# Reading an interface: a nanobody on ClpS

Our starting design is a nanobody that rests its three CDR loops, and a little of its framework, against a mostly helical face of the bacterial ATP-dependent Clp protease adapter protein ClpS.

Here is the target: MTVTVDLDTDIKVNEQIKDFVQEPGKYKVIFLNDDATPMDFVVEILVQVFKHSEKTAQELTMKIHKDGTAIVGLYSFEIAEQRSLEATKLARANGFPLQIQIEKE

And here is the nanobody: QVQLVESGGGVVQPGRSLRLSCAASGSTSDIVFMGWYRQAPGKQRELVASIMSRGGGTNYADSVKGRFTISRDNSKNTMYLQMNSLKPEDTAVYYCYAFSLSEDDDGLIESDIYWGQGTQVTVSS

Modelled complex:
């Protein structure tokens, strides 16, 4: 929650608590297809980092291959950023150029 | 914590074979990938091969495809690299690595990379 510190804003904190407690905007995590990242590696990332079932991970992986991109999750910015970073680290550790983008919904 | 111990390095003639082993101990259930990097004198460390803990999917550098085979014995927590048709260009220190993932109490993913101490492979007449 971001608290804006303005004299007017502080005075209205109780009246605007809904606004401060409202969930931040959601962010889409998008995987991009490439010619070098193996499909079974993408499935594993979707299971281990993005917590999809094996079946869903396989379906998403096929969609990435067929459509060039797919949304693989919708999260708060913190979660979207962190999971994207970890997936990228795993890909680079294995020499894969997998690209992941985050886009506000 | 994961500890990795390599073995099987040595000096061999070109065209011969070696088998490297990497034994993992400690918190091994979180390991999602294991693999091998190598570093030749004066060069940067480069990926040789990797293997997924689940499903056993493998990946190889182009320079070793068809000559090297990575495999794993889950009952011993040990990964192997079978190196056939060795060339002088394969001379390097070979490092085992393991990549682990865990989830913290807030649902955030934590990753760690562990490295062995390295084993020397020398291919020379």
């Amino acid at each position: 929650m971001t608290v804006t510190v303005d004299l007017d804003t502080d005075i209205k904190v109780n009246e605007q608590i809904k606004d401060f407690v409202q969930e931040p905007g959601k962010y889409k995590v998008i995987f991009l297809n490439d010619d070098a990242t193996p499909m079974d590696f993408v499935v594993e990332i979707l299971v281990q980092v993005f917590k999809h079932s094996e079946k869903t991970a396989q379906e998403l992986t096929m969609k990435i291959h067929k459509d060039g991109t797919a949304i693989v999750g919708l999260y708060s910015f913190e979660i979207a950023e962190q999971r994207s970073l970890e997936a990228t680290k795993l890909a680079r550790a294995n020499g894969f150029p997998l690209q992941i983008q985050i886009e506000k919904e | 914590q994961v500890q990795l111990v390599e073995s099987g390095g040595g000096v061999v003639q070109p065209g011969r074979s070696l088998r490297l082993s990497c034994a993992a101990s400690g918190s091994t259930s979180d390991i999602v990938f294991m693999g091998w990097y190598r570093q030749a004198p004066g060069k940067q460390r480069e990926l040789v091969a990797s293997i997924m803990s689940r499903g056993g999917g493998t990946n190889y550098a182009d320079s070793v495809k068809g000559r090297f085979t990575i495999s794993r014995d889950n009952s011993k927590n040990t990964m192997y690299l079978q190196m056939n048709s060795l060339k002088p260009e394969d001379t390097a220190v070979y490092y085992c690595y393991a990549f682990s993932l865990s989830e913290d109490d807030d649902g955030l993913i934590e990753s760690d990379i562990y490295w062995g101490q390295g084993t020397q492979v020398t291919v020379s007449s």

Every structure and every effect on binding here is a computer prediction, not a measurement. Numbering runs sequentially along each chain, with no antibody scheme.

In the middle, the binder's F33 and F99 meet target L90, beside hydrogen bonds to target N94. On one side, CDR2 faces the target's acidic D40, E44 and E54. On the other, CDR3 follows the target helix carrying Q82, R83 and E86. Each design modifies the best so far, which we'll call the incumbent.

## 1. F33I/Y97E

The binder's F33 touches target F41, E44, L90 and N94, while its Y97 hydrogen-bonds to that same N94. Relative to the incumbent, F33I/Y97E is predicted to bind worse.

I33 no longer reaches target E44, and E97 finds no lasting partner. Either loss could explain the result.

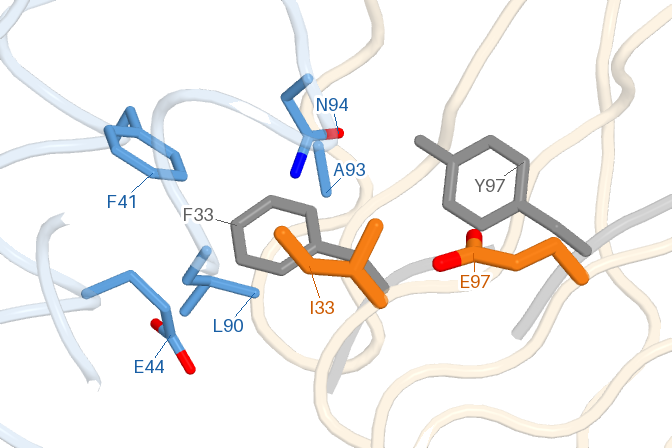
F33I/Y97E near target F41, E44, L90 and N94, with old side chains gray, new ones orange and target residues blue. In every panel, a dashed line is a polar contact in that particular model; the text counts only contacts that most of the models share.

## 2. S111K

The binder's S111 hydrogen-bonds to target E86 and K89. The S111K variant is one to drop, with far worse predicted binding.

The lysine forms a salt bridge with target E86 but sits close to target K89, and neighbouring contacts disappear. Repulsion and extra bulk probably outweigh the new attraction.

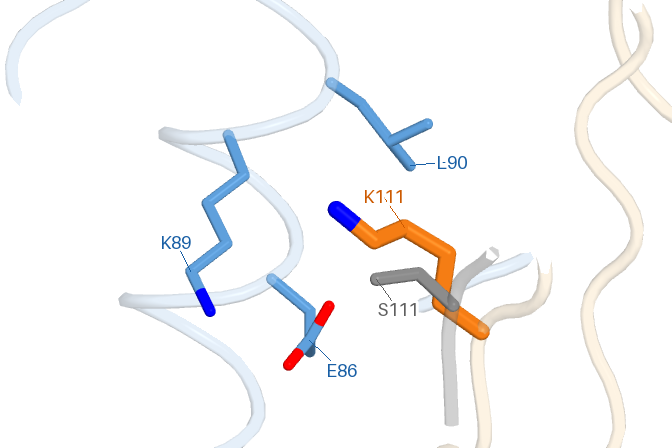
S111K beside target E86, K89 and L90.

## 3. L101Y

In CDR3, L101 leans against target Q48. The computed binding call for L101Y is a large loss.

The tyrosine meets target V49 and E86 instead, and binder G107 loses its backbone hydrogen bond to target R83. Accommodating the ring may disturb the loop.

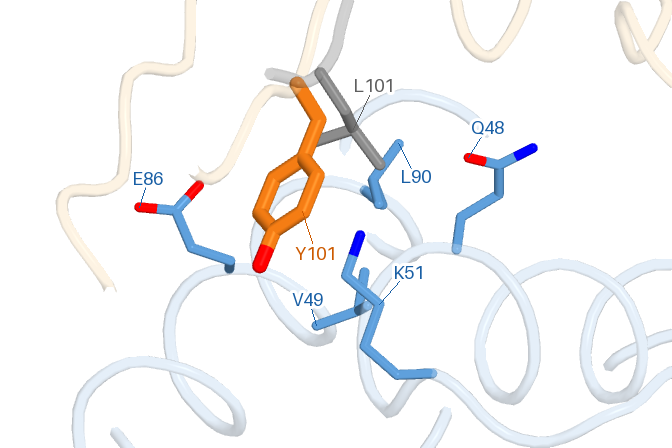
L101Y among target Q48, V49 and E86.

## 4. R54K

Over in CDR2, R54 forms salt bridges with target E44 and E54. Predicted affinity after R54K stands below the incumbent's.

Lysine keeps the charge, yet only grazes target E44 and Q48. Bridging both glutamates seems to need arginine's longer reach and broad, branched tip.

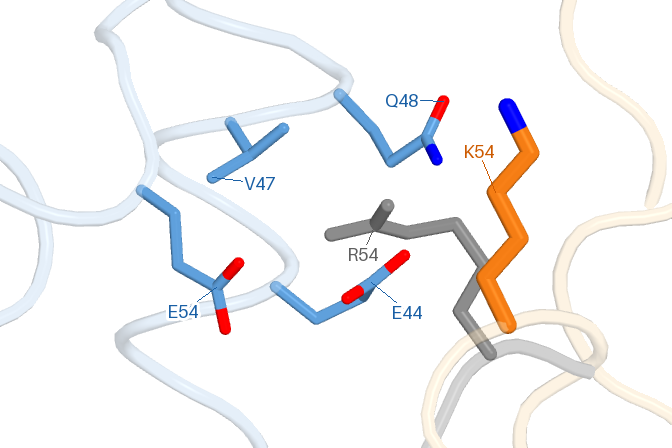
R54K facing target E44, Q48 and E54.

## 5. M52H/I109Q

The binder's M52 lies against target D40 and E44. Its I109 touches target R83 and E86 and makes a backbone hydrogen bond to target Q82. Compared with the incumbent, M52H/I109Q is expected to bind far worse.

This variant cannot be placed reliably, so we have no new contacts to read. Making two hydrophobic side chains polar may be costly, but we cannot divide the blame.

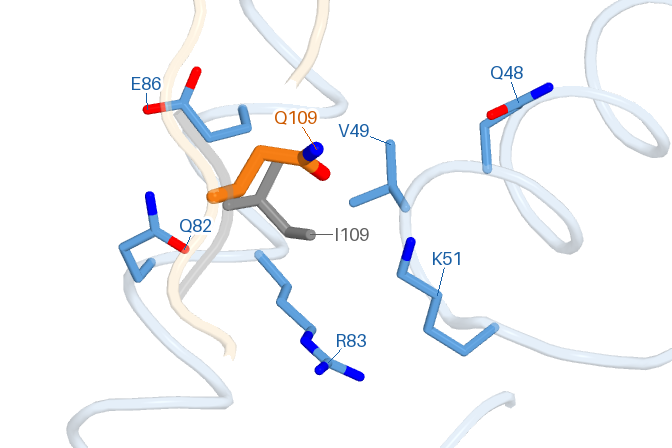
I109Q, overlaid on the incumbent's pose, near target V49, Q82, R83 and E86.

## 6. F99L/L101Y

The binder's F99 covers target K89, L90 and A93, and its L101 meets target Q48. We drop F99L/L101Y, whose modelled binding is far worse.

L99 retains target L90 and A93, while Y101 hydrogen-bonds to the backbone of target Q48. Despite that new bond, tyrosine is the likelier culprit, since it also fares badly alone.

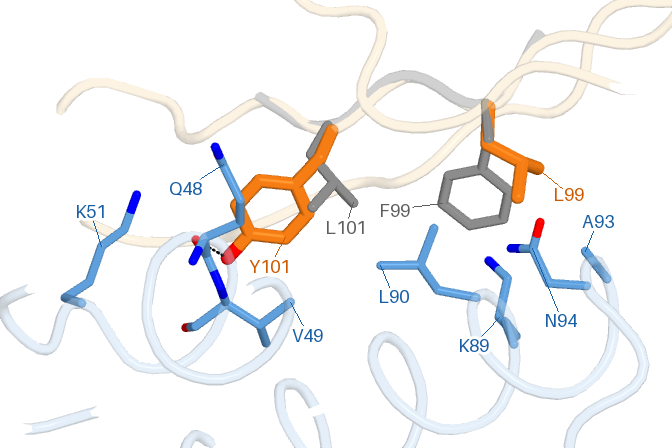
F99L/L101Y with target Q48, K89, L90 and A93.

## 7. R54N

Back to the binder's R54 and its salt bridges to target E44 and E54. The prediction for R54N is a loss in binding.

Short, neutral asparagine only brushes target E44. Both substitutions here give up the bridges, which suggests that charge and geometry matter together.

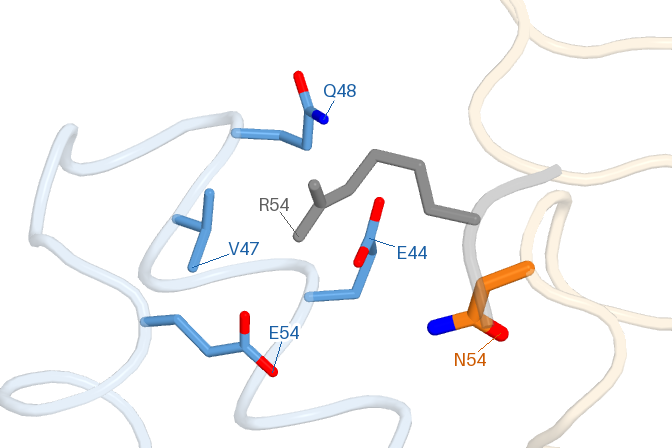
R54N opposite target E44 and E54.

## 8. I109A

The binder's I109, remember, rests against target R83 and E86. Modelled affinity after I109A falls below the incumbent's.

Alanine keeps the backbone bond to target Q82 and touches target V49, but gives up R83 and E86. Binder E103 also loses its salt bridge to target R83. A larger hydrophobic side chain probably helps seat this loop.

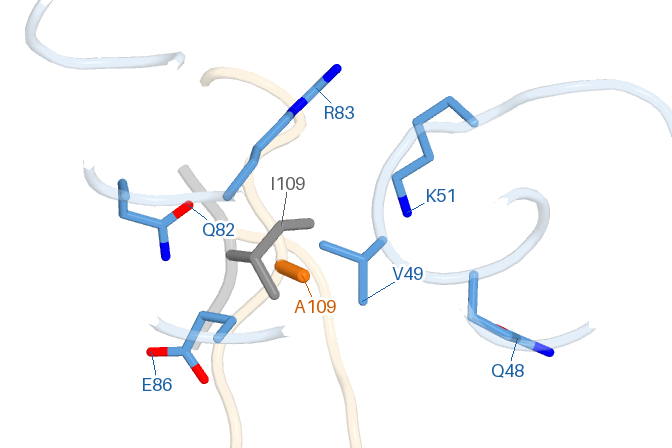
I109A among target V49, Q82, R83 and E86.

## 9. F99I

The ring of binder F99 spans target K89, L90 and A93. Relative to the incumbent, F99I is predicted to bind better, and we carry it forward.

Isoleucine holds only target L90, but look at its neighbours. Binder F33 gains target I45, binder L101 gains target L90, and binder S111 adds a backbone hydrogen bond to target E86. The smaller, branched residue may let them settle closer, although binder S50 loses its bond to target N94.

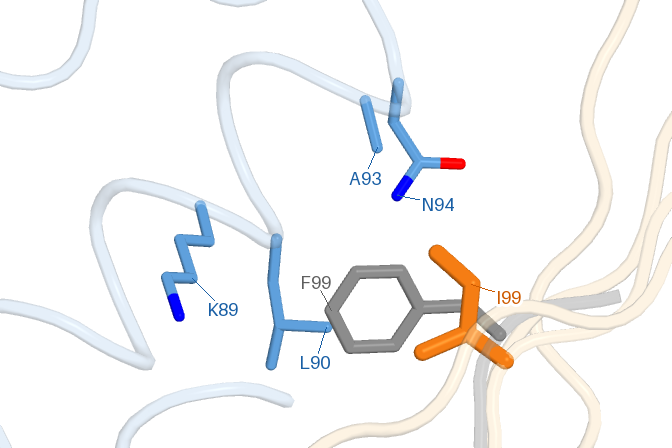
F99I against target K89, L90 and A93.

## 10. I113D

The binder's I113 makes only glancing contact with target A93. The I113D variant is set aside, with weaker predicted binding.

Aspartate gains a salt bridge to target K89, while binder F33 loses target F41, E44 and I45. An ion pair at the edge apparently cannot pay for lost central packing.

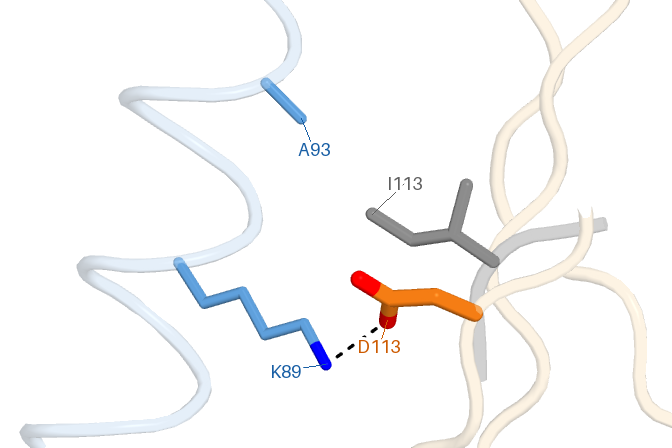
I113D beside target K89 and A93.

## 11. Y97R/L108P

The binder's Y97 hydrogen-bonds to target N94, and its L108 lies on target I79 and Q82. The computed call for Y97R/L108P is a large loss.

Arginine loses the hydrogen bond and merely skims target A93. Proline keeps leucine's partners, but other CDR3 contacts shift. The missing bond, a stiffened loop or both could be responsible.

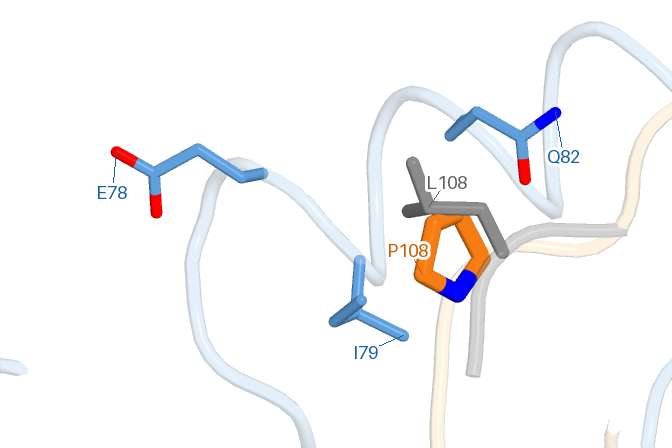
L108P near target E78, I79 and Q82.

## 12. E110L

The binder's E110 scarcely reaches target Q82 and E86. Expected affinity after E110L stands about level with that of the incumbent, which stays.

Leucine makes no persistent contact, so this side chain probably contributes little.

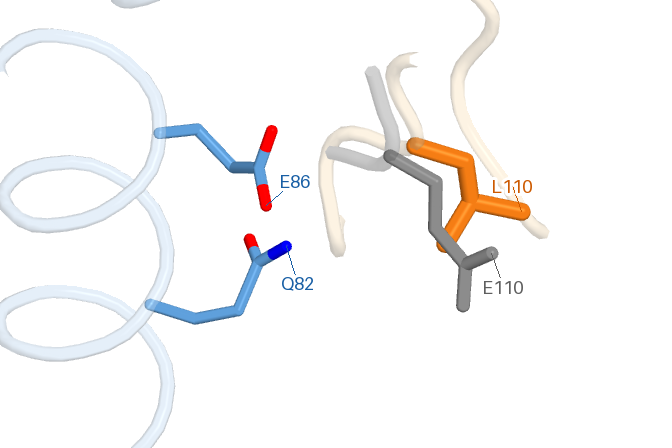
E110L with target Q82 and E86.

## 13. G55S/I109L

The binder's G55 has no regular partner, while its I109 now touches target V49, R83 and E86. Against the incumbent, G55S/I109L is predicted to bind better, so both substitutions join F99I.

Serine brushes target E44. Leucine lets go of target E86 but keeps V49, R83 and the backbone bond to Q82. Binder S111 gains a backbone hydrogen bond to target K89. CDR3 may fit more comfortably, but we cannot credit either substitution alone.

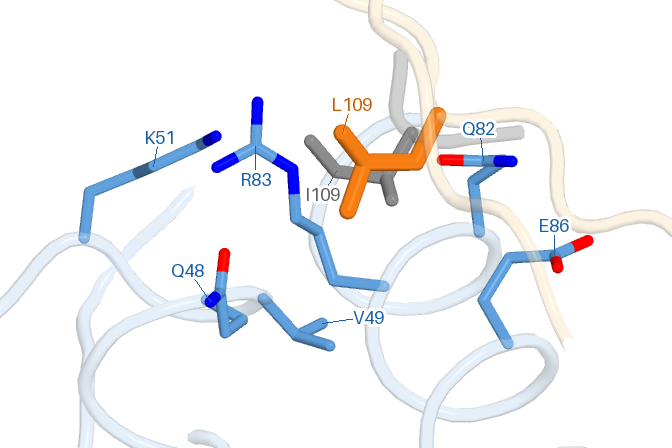
I109L among target V49, Q82, R83 and E86.

## 14. E110S

The binder's E110 still just grazes target Q82 and E86. The E110S variant brings no real predicted gain or loss, so the glutamate remains.

Serine makes the same faint contacts, again suggesting a tolerant position.

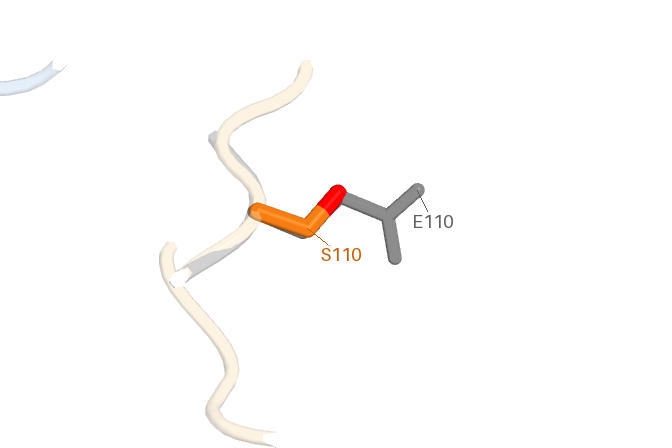
E110S, with no target residue near enough to draw.

## 15. M52I

In the incumbent, M52 contacts target D40, F41 and E44. The modelled binding call for M52I is a gain, and we keep it.

Isoleucine retains only target D40 and E44, and binder L109 loses target R83. The contacts don't explain the gain, though a less flexible side chain may cost less to hold in place.

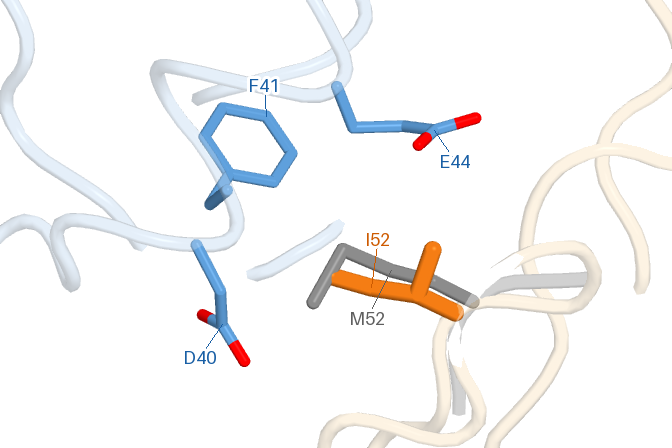
M52I against target D40, F41 and E44.

## 16. I99F/L108N

The binder's I99 touches target L90, and its L108 touches target Q82. Predicted affinity after I99F/L108N sits below the incumbent's.

Phenylalanine regains target K89 and A93, while asparagine hardly reaches target Q82. Binder F33 loses target I45, and binder S111 loses its backbone bond to target E86. Either substitution might contribute.

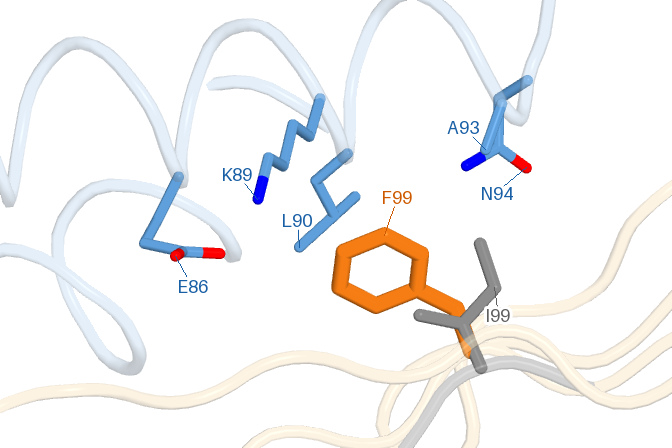
I99F, from I99F/L108N, near target K89, L90 and A93.

## 17. I99F

Now we change only binder I99, the partner of target L90. Relative to the incumbent, I99F is expected to bind worse.

The ring again recovers target K89 and A93, and the same two neighbouring contacts vanish. Phenylalanine alone is enough for a setback, plausibly because its bulk keeps those neighbours from settling.

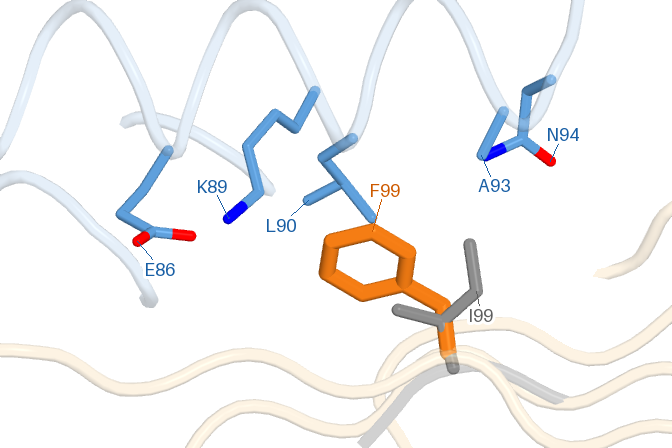
I99F alone, with target E86, K89, L90 and A93.

## What ClpS wants from a binder

The best design carries M52I/G55S/F99I/I109L. Its interface is confidently modelled, and it is predicted to bind far better than the start.

Here is its sequence: QVQLVESGGGVVQPGRSLRLSCAASGSTSDIVFMGWYRQAPGKQRELVASIISRSGGTNYADSVKGRFTISRDNSKNTMYLQMNSLKPEDTAVYYCYAISLSEDDDGLLESDIYWGQGTQVTVSS

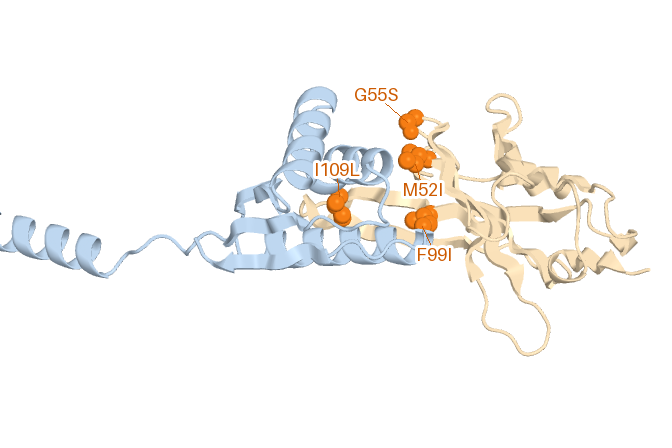
The final complex, with ClpS pale blue, the nanobody pale orange and its substituted side chains as orange spheres.

In the middle, the predictions favor isoleucine over phenylalanine at binder position 99, against target L90. They also support keeping binder F33 on the hydrophobic patch and binder Y97 bonded to target N94, though those two change only in paired substitutions.

In CDR2, they favor isoleucine at 52 and arginine at 54, the latter bridging target E44 and E54. Along CDR3, they favor leucine at 101, a sizeable aliphatic residue at 109 and a small hydrogen-bonding serine at 111. Binder S55 and L109 earn their place as a pair, and position 110 looks permissive.

The predictions argue against tyrosine at binder position 101, lysine at 111, aspartate at 113 and shorter residues at 54. Each of the first three can form a new bond and still fare worse, so judge a substitution by what happens to its neighbours too.